Reading a nanobody interface with Gp048

The starting design is a nanobody of 123 residues that sits mainly against a helix of its target, Gp048. Nothing here comes from a binding experiment: structures and outcomes are all predicted.

Target sequence: MTDKVEQLIQEKNLTAPRITPEHIDSVIVDETYTVLPSGKVMVCELILKNGFSVRGESSCVSIENFDRDIGILVSRRNAVDQIWQLEGYLLQQRLHEEAEANDLVASLGGDDCEGCKI

Starting nanobody, numbered sequentially along the chain: QVQLQESGGGLVQPGGSLRLSCAASGDGFSSFDVGWYRQAPGHQRELVAVKFTTGSSYYTESVKGRFTISRDNARKMVYLQMNSLKPEDTAVYYCNAINFNGGRIFSPDDNYWGQGTQVTVSS

The predicted pose of the binder on its target:
């Protein structure tokens, strides 16, 4: 009985994962900043641990208003938003795959397989 | 309106540590990206570190691995832990809060600064 309760707790923990800011920071391994030829646009590129990359941009209406530090802040924030979207998709896909696996197991459990042991 | 007040600066030997604090007052602190800039005599003010509203952090290259920024929205505080300090870190450190309203273009509405706190690293 105690083992079954602990097993259920662990299964619920596995089915309620979330993405944290610490995880997002942990997947970034490099960052670069490039001002495009107009002098008004900065592009941030973040290189991720798995080798993929994301980019974010910032721009200003007048070149006199261009500020490198503001460009860094805005472009990086926009690049990080792309990581949140990617990680959200990956989490949703994992939950979908788990649900399909659970449905298959429930289907098999409703009709015992004679002579097989999986 | 946000008002910012730094504290924790001082004199320290190379290799030492300091922790800067920034107390915020006013409305909307949790919606601001918060951070630290520094300015040495004869130099332009430079960005040091930012803690974004999303929880992500940025550090300028010269401080990566040595400085850690954190924030506490409930207490309206921003912190900068500075380890392995070097003479080149000597500057006035300014707390900053800025809200871009999610825009992709430069529109730095609601940009607030503290008065600064002096950090001196000398042998």

The binder's CDR2 lies across target Leu73, Arg76 and Arg77, while Asp33 in CDR1 forms a salt bridge with that same Arg77. CDR3 rests on target Ile70 and Val74 and reaches the strand around Ser59. In the framework, binder Tyr37 and Leu47 touch target Asp69, and binder Lys64 pairs with target Glu31. Each mutant is built on and compared with the working design, the best so far.

Q: Suppose someone swaps in V50R+S57D, both in CDR2. Is that an upgrade?

A: No, it is a large predicted downgrade, with no reliable bound structure. Binder Val50 normally packs against target Leu73, and Ser57 makes a backbone hydrogen bond with target Arg76. A long, charged arginine probably suits the leucine poorly, but either mutation could be responsible.

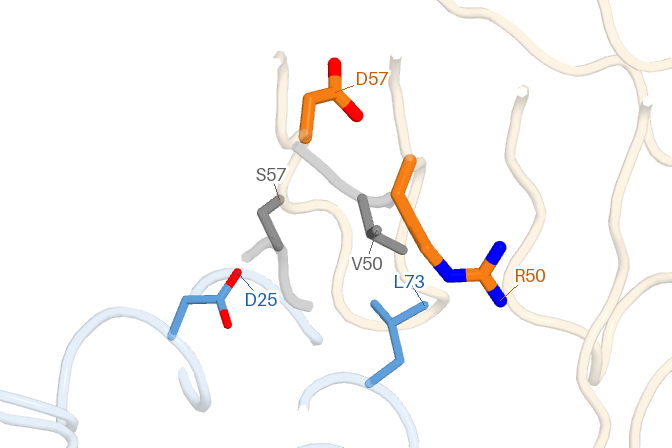
V50R+S57D near target Asp25 and Leu73, with old side chains gray, new ones orange and target residues blue. Here and below, any dashes link polar atoms that lie close in one sampled model; the discussion ignores those that don't recur across predictions.

Q: How would you characterise the impact of G55S+G103L on the bound state?

A: Its modelled stability is about the same. In CDR2, Ser55 packs against target Pro21, which glycine only brushes. In CDR3, Leu103 still just grazes target Val74. Meanwhile binder Thr53 and Ser56 lose hydrogen bonds to target Arg77 and Asp25, and the Lys64 salt bridge disappears. Gains and losses may cancel, and the starting design stays.

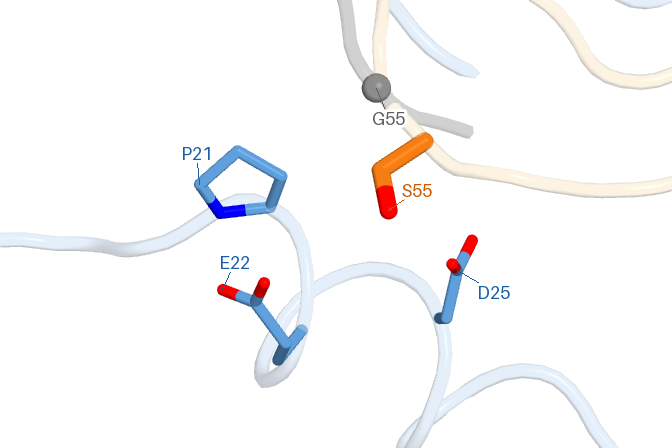
G55S with target Pro21, Glu22 and Asp25.

Q: Would N99D, in CDR3, hurt the binder's grip?

A: Yes, predicted binding weakens, and the placement becomes uncertain. Binder Asn99 has no lasting contact with the target, so contacts do not explain this. The added charge might unsettle the loop.

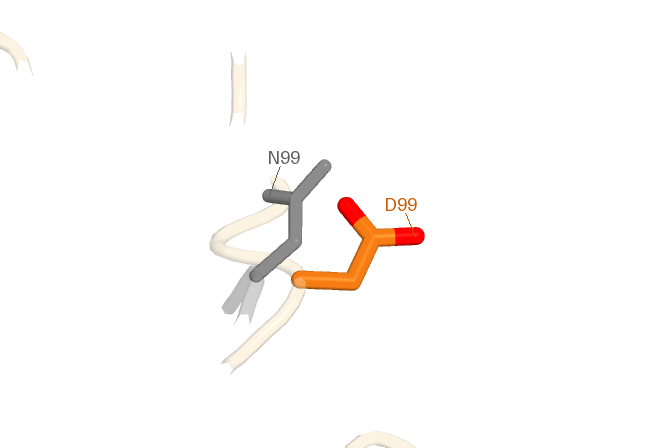
N99D, with no target residue close enough to draw.

Q: Does F52L+I98L reduce affinity?

A: Yes, predicted affinity falls sharply, leaving no dependable complex. In CDR2, Phe52 normally lies against target Leu73, Arg76 and Arg77, whereas Ile98 in CDR3 hardly reaches that leucine. Losing the ring is the likelier cause, though this pair cannot establish it.

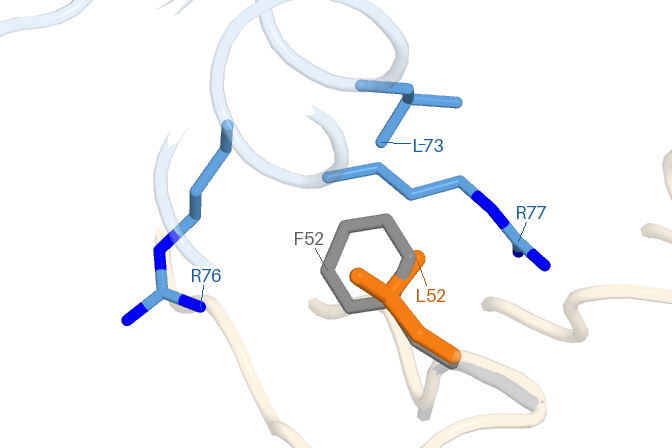
F52L overlaid on the earlier pose, with target Leu73, Arg76 and Arg77.

Q: Would Y58T, in CDR2, disrupt binding?

A: Yes, modelled binding is severely disrupted, and no convincing pose emerges. Binder Tyr58 spans target Tyr33, Ile72 and Arg76. Threonine keeps a hydroxyl but is probably too short to replace the ring's packing.

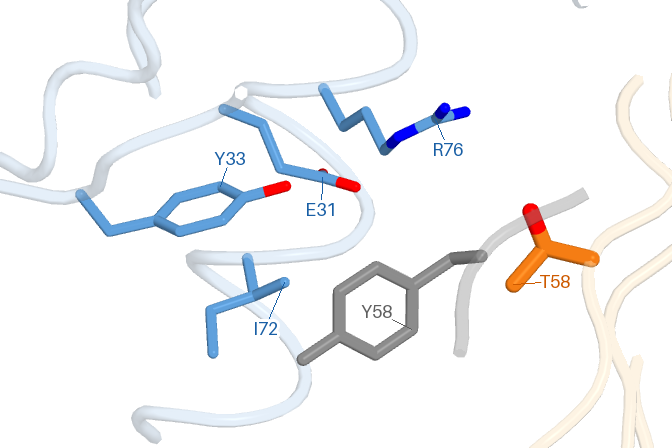
Y58T with target Glu31, Tyr33, Ile72 and Arg76.

Q: I'm deciding whether to order S56K+R104G. Does it bind better or worse than the working design?

A: Far worse, by prediction, with no settled position on the target. In CDR2, Ser56 normally hydrogen-bonds to target Asp25 and Arg76 and touches Val80. In CDR3, Arg104 forms a salt bridge with target Glu57 and a backbone bond with Ser59. Lysine may crowd its site and glycine may loosen the loop, but their effects cannot be separated.

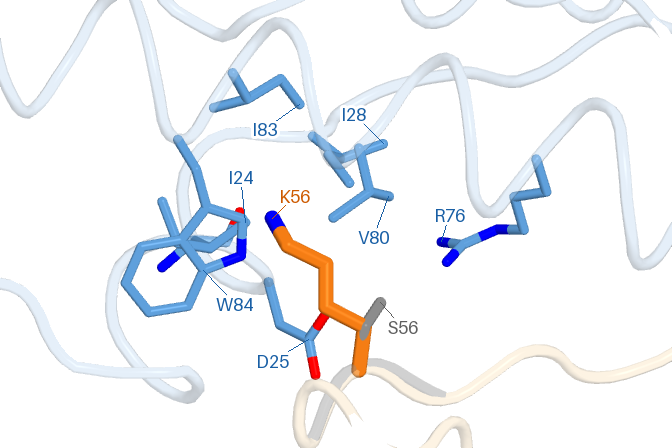
S56K overlaid on the earlier pose, with target residues including Asp25, Arg76, Val80 and Trp84.

Q: Suppose someone swaps in F106Y, in CDR3. Is that an upgrade?

A: No, the prediction is more of a wash. Binder Phe106 covers target Ser58 through Cys60, Phe66, Ile70, Gly71 and Val74, with a backbone bond to Ser59. Tyrosine keeps Phe66 and Ile70 but trades the rest for packing and hydrogen bonds at the backbone of target Asn65 and Asp67. The exchange seems even, and the starting design stays.

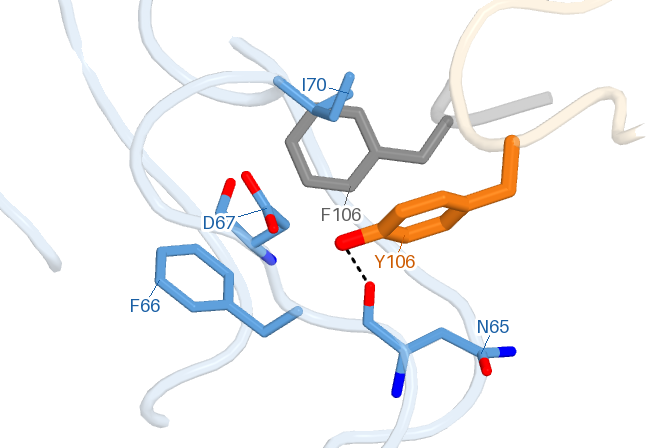
F106Y with target Asn65, Phe66, Asp67 and Ile70, the old binder overlaid on the new pose.

Q: How would you characterise the impact of D33N+S57E on the bound state?

A: It is strongly destabilised in the prediction, and the pose is unreliable. Binder Asn33 lacks the charge that pairs Asp33 with target Arg77. Glu57 introduces an acid where Ser57 bonds to target Arg76, near the acidic Asp25. Either could be costly.

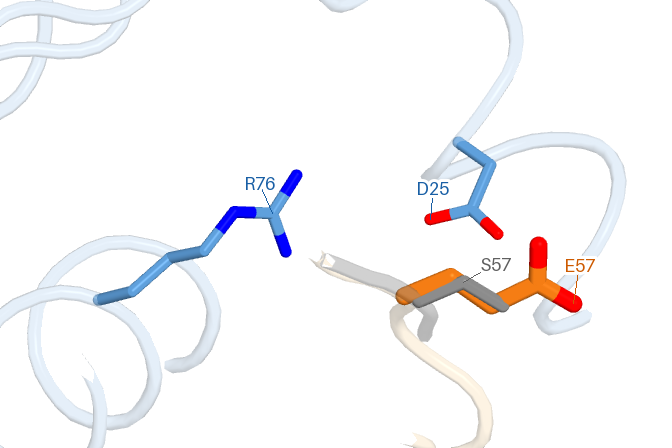
S57E overlaid on the earlier pose, with target Asp25 and Arg76.

Q: Would F106M hurt the binder's grip?

A: Yes, binding is expected to weaken greatly, with no clear docking position. Methionine is hydrophobic but flexible. Since tyrosine is tolerated here, the patch around target Phe66 and Ile70 seems to need a broad, flat ring.

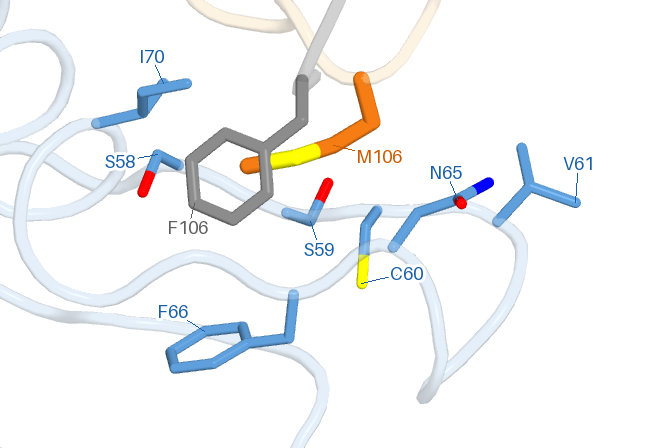
F106M with target residues including Ser59, Cys60, Phe66 and Ile70.

Q: Does S57T+F106Y reduce affinity?

A: No, predicted affinity increases. Binder Thr57 keeps the backbone bond with target Arg76 and adds hydrogen bonds to Asp25. Binder Tyr106 packs against target Ser59, Cys60, Phe66, Asp67, Ile70 and Gly71, and bonds to the Asp67 backbone. F106Y alone is neutral, which points to Thr57 or to the two acting together. Both enter the working design.

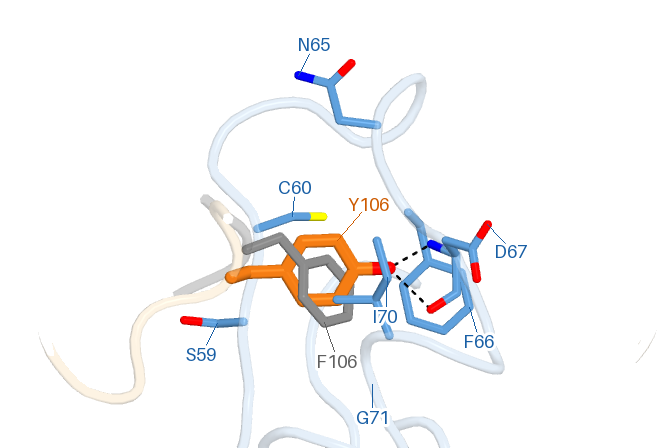
F106Y with target residues including Cys60, Phe66, Asp67 and Ile70.

Q: Would R104S disrupt binding?

A: No, predicted binding looks undisturbed. In the current working design, Arg104 only skims target Val74 and Asn78, so it probably has little to lose. Ser104 makes a backbone bond with target Ser59, and binder Asn73, in the framework, gains a hydrogen bond to target Asp3. However, binder Tyr106 loses its packing on target Phe66, Asp67 and Gly71. Arg104 stays.

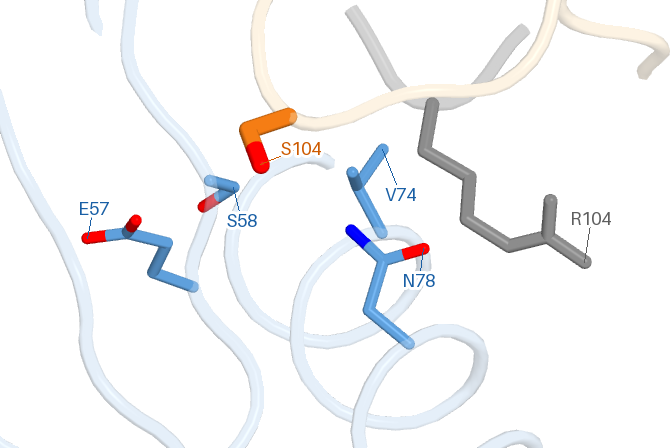
R104S with target Glu57, Ser58, Val74 and Asn78, the old binder overlaid on the new pose.

Q: I'm deciding whether to order D33R+R104M. Does it bind better or worse than the working design?

A: Much worse in the prediction, which yields no trustworthy complex. Binder Arg33 puts a positive charge opposite target Arg77, where Asp33 forms a salt bridge. Since position 104 tolerates serine, repulsion is the leading suspect, though methionine is not cleared.

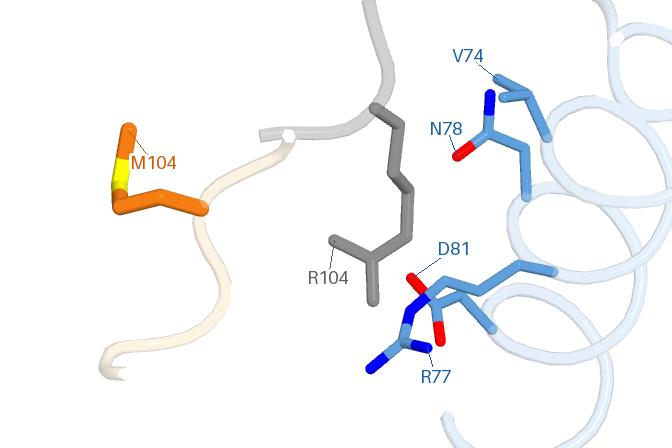
R104M overlaid on the earlier pose, with target Val74, Arg77, Asn78 and Asp81.

Q: Suppose someone swaps in F52L alone. Is that an upgrade?

A: No, it is a large predicted downgrade, again without a credible pose. This time the mutation is isolated. A phenylalanine ring can cover target Leu73 and the long stems of Arg76 and Arg77 together, which the smaller leucine apparently cannot.

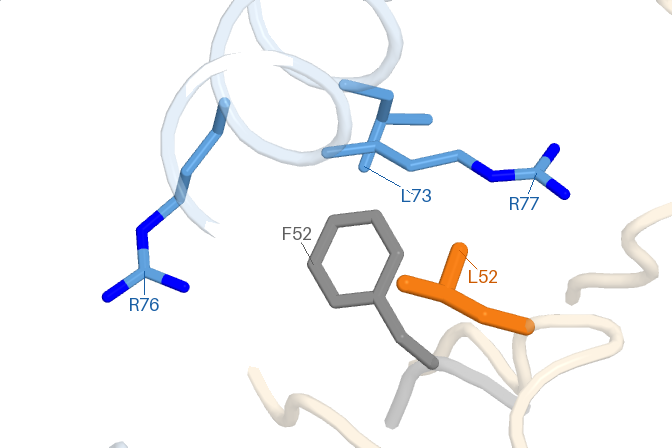
F52L with target Leu73, Arg76 and Arg77.

Q: How would you characterise the impact of S31N+T54S on the bound state?

A: The modelled bound state is essentially unaltered. Binder position 31, in CDR1, makes no persistent contact with either side chain. Position 54, in CDR2, only brushes target Pro21 and Trp84 before and after. These mild changes seem too peripheral to matter, and neither is kept.

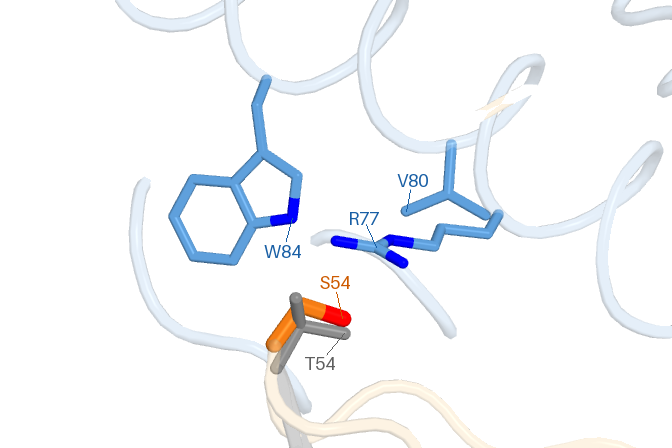
T54S with target Arg77, Val80 and Trp84.

Q: Would S56N+Y106H hurt the binder's grip?

A: Yes, predicted binding weakens greatly. Binder Asn56 gives up serine's bond to target Arg76 but hydrogen-bonds to Pro21, Asp25 and Trp84. Binder His106 bonds to target Ser58 and Ser59, leaving Phe66 and Asp67. Elsewhere, binder Phe52, Tyr58 and Phe100 lose contact with target Arg76, Tyr33 and Ile70, respectively. The new hydrogen bonds apparently cannot repay the lost aromatic packing, though neither mutation can be singled out.

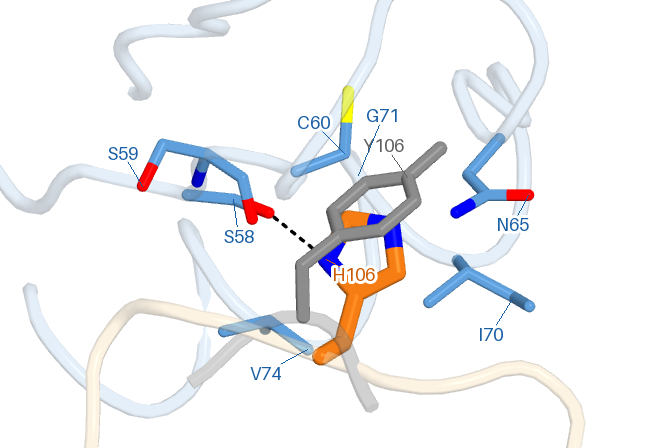
Y106H with target residues including Ser58, Ser59, Cys60, Ile70 and Val74.

Q: Does S56T reduce affinity?

A: No, predicted affinity rises greatly. Binder Thr56 gives up serine's hydrogen bonds to target Asp25 and Arg76 and instead nestles against Pro21, Ile24, Asp25 and Val80. Its extra methyl group probably fills a small, largely hydrophobic hollow, where a close fit is worth more than those bonds. S56T joins the working design.

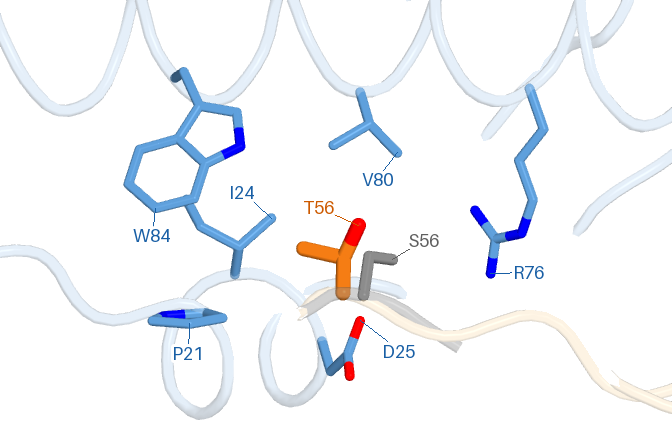
S56T with target Pro21, Ile24, Asp25, Arg76, Val80 and Trp84.

Q: Would T54R+I105E disrupt binding?

A: No, it enhances predicted binding. Binder Arg54 packs against target Trp84, which threonine scarcely reaches, and arginine's flat, charged tip is well suited to an aromatic ring. In CDR3, Glu105 just grazes target Val74, as isoleucine does, while Tyr106 loses its packing on target Asp67. Arg54 offers the more visible explanation, but neither mutation is tested alone. Both are kept.

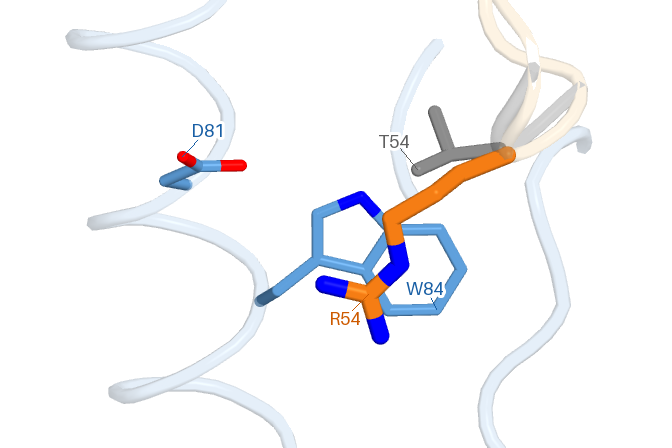
T54R with target Asp81 and Trp84.

The best design overall carries T54R+S56T+S57T+I105E+F106Y. It is predicted to bind far better than the starting design, with a confidently modelled interface.

Final sequence: QVQLQESGGGLVQPGGSLRLSCAASGDGFSSFDVGWYRQAPGHQRELVAVKFTRGTTYYTESVKGRFTISRDNARKMVYLQMNSLKPEDTAVYYCNAINFNGGREYSPDDNYWGQGTQVTVSS

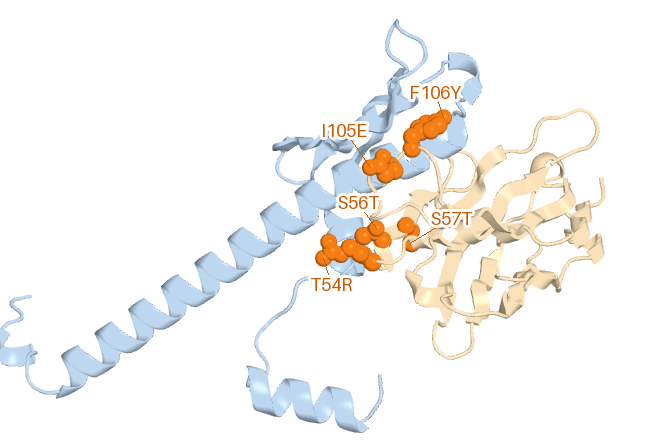
The final complex, with the target pale blue, the binder pale orange and side chains that differ from the start as orange spheres.

The predictions favor large aromatic side chains along the target helix: binder Phe52 over target Leu73, Arg76 and Arg77, binder Tyr58 against target Tyr33 and Ile72, and tyrosine or phenylalanine at binder position 106 beside target Phe66 and Ile70. Binder Val50 and Phe100 add hydrophobic contact with target Leu73, and binder Asp33 supplies the negative partner for target Arg77.

The clearest single predicted gain comes from a compact threonine at binder position 56, against target Pro21, Ile24 and Val80. Binder Thr57, bonding to target Asp25, and Arg54, lying on target Trp84, also look favorable, though each arrives with a second mutation.

The predictions argue against replacing the rings at binder positions 52, 58 and 106 with smaller, nonaromatic side chains, and against aspartate at 99. With less certainty, because the evidence comes from paired mutations, they also discourage removing the negative charge at 33, adding charge at 50, 56 or 57, and combining Asn56 with His106.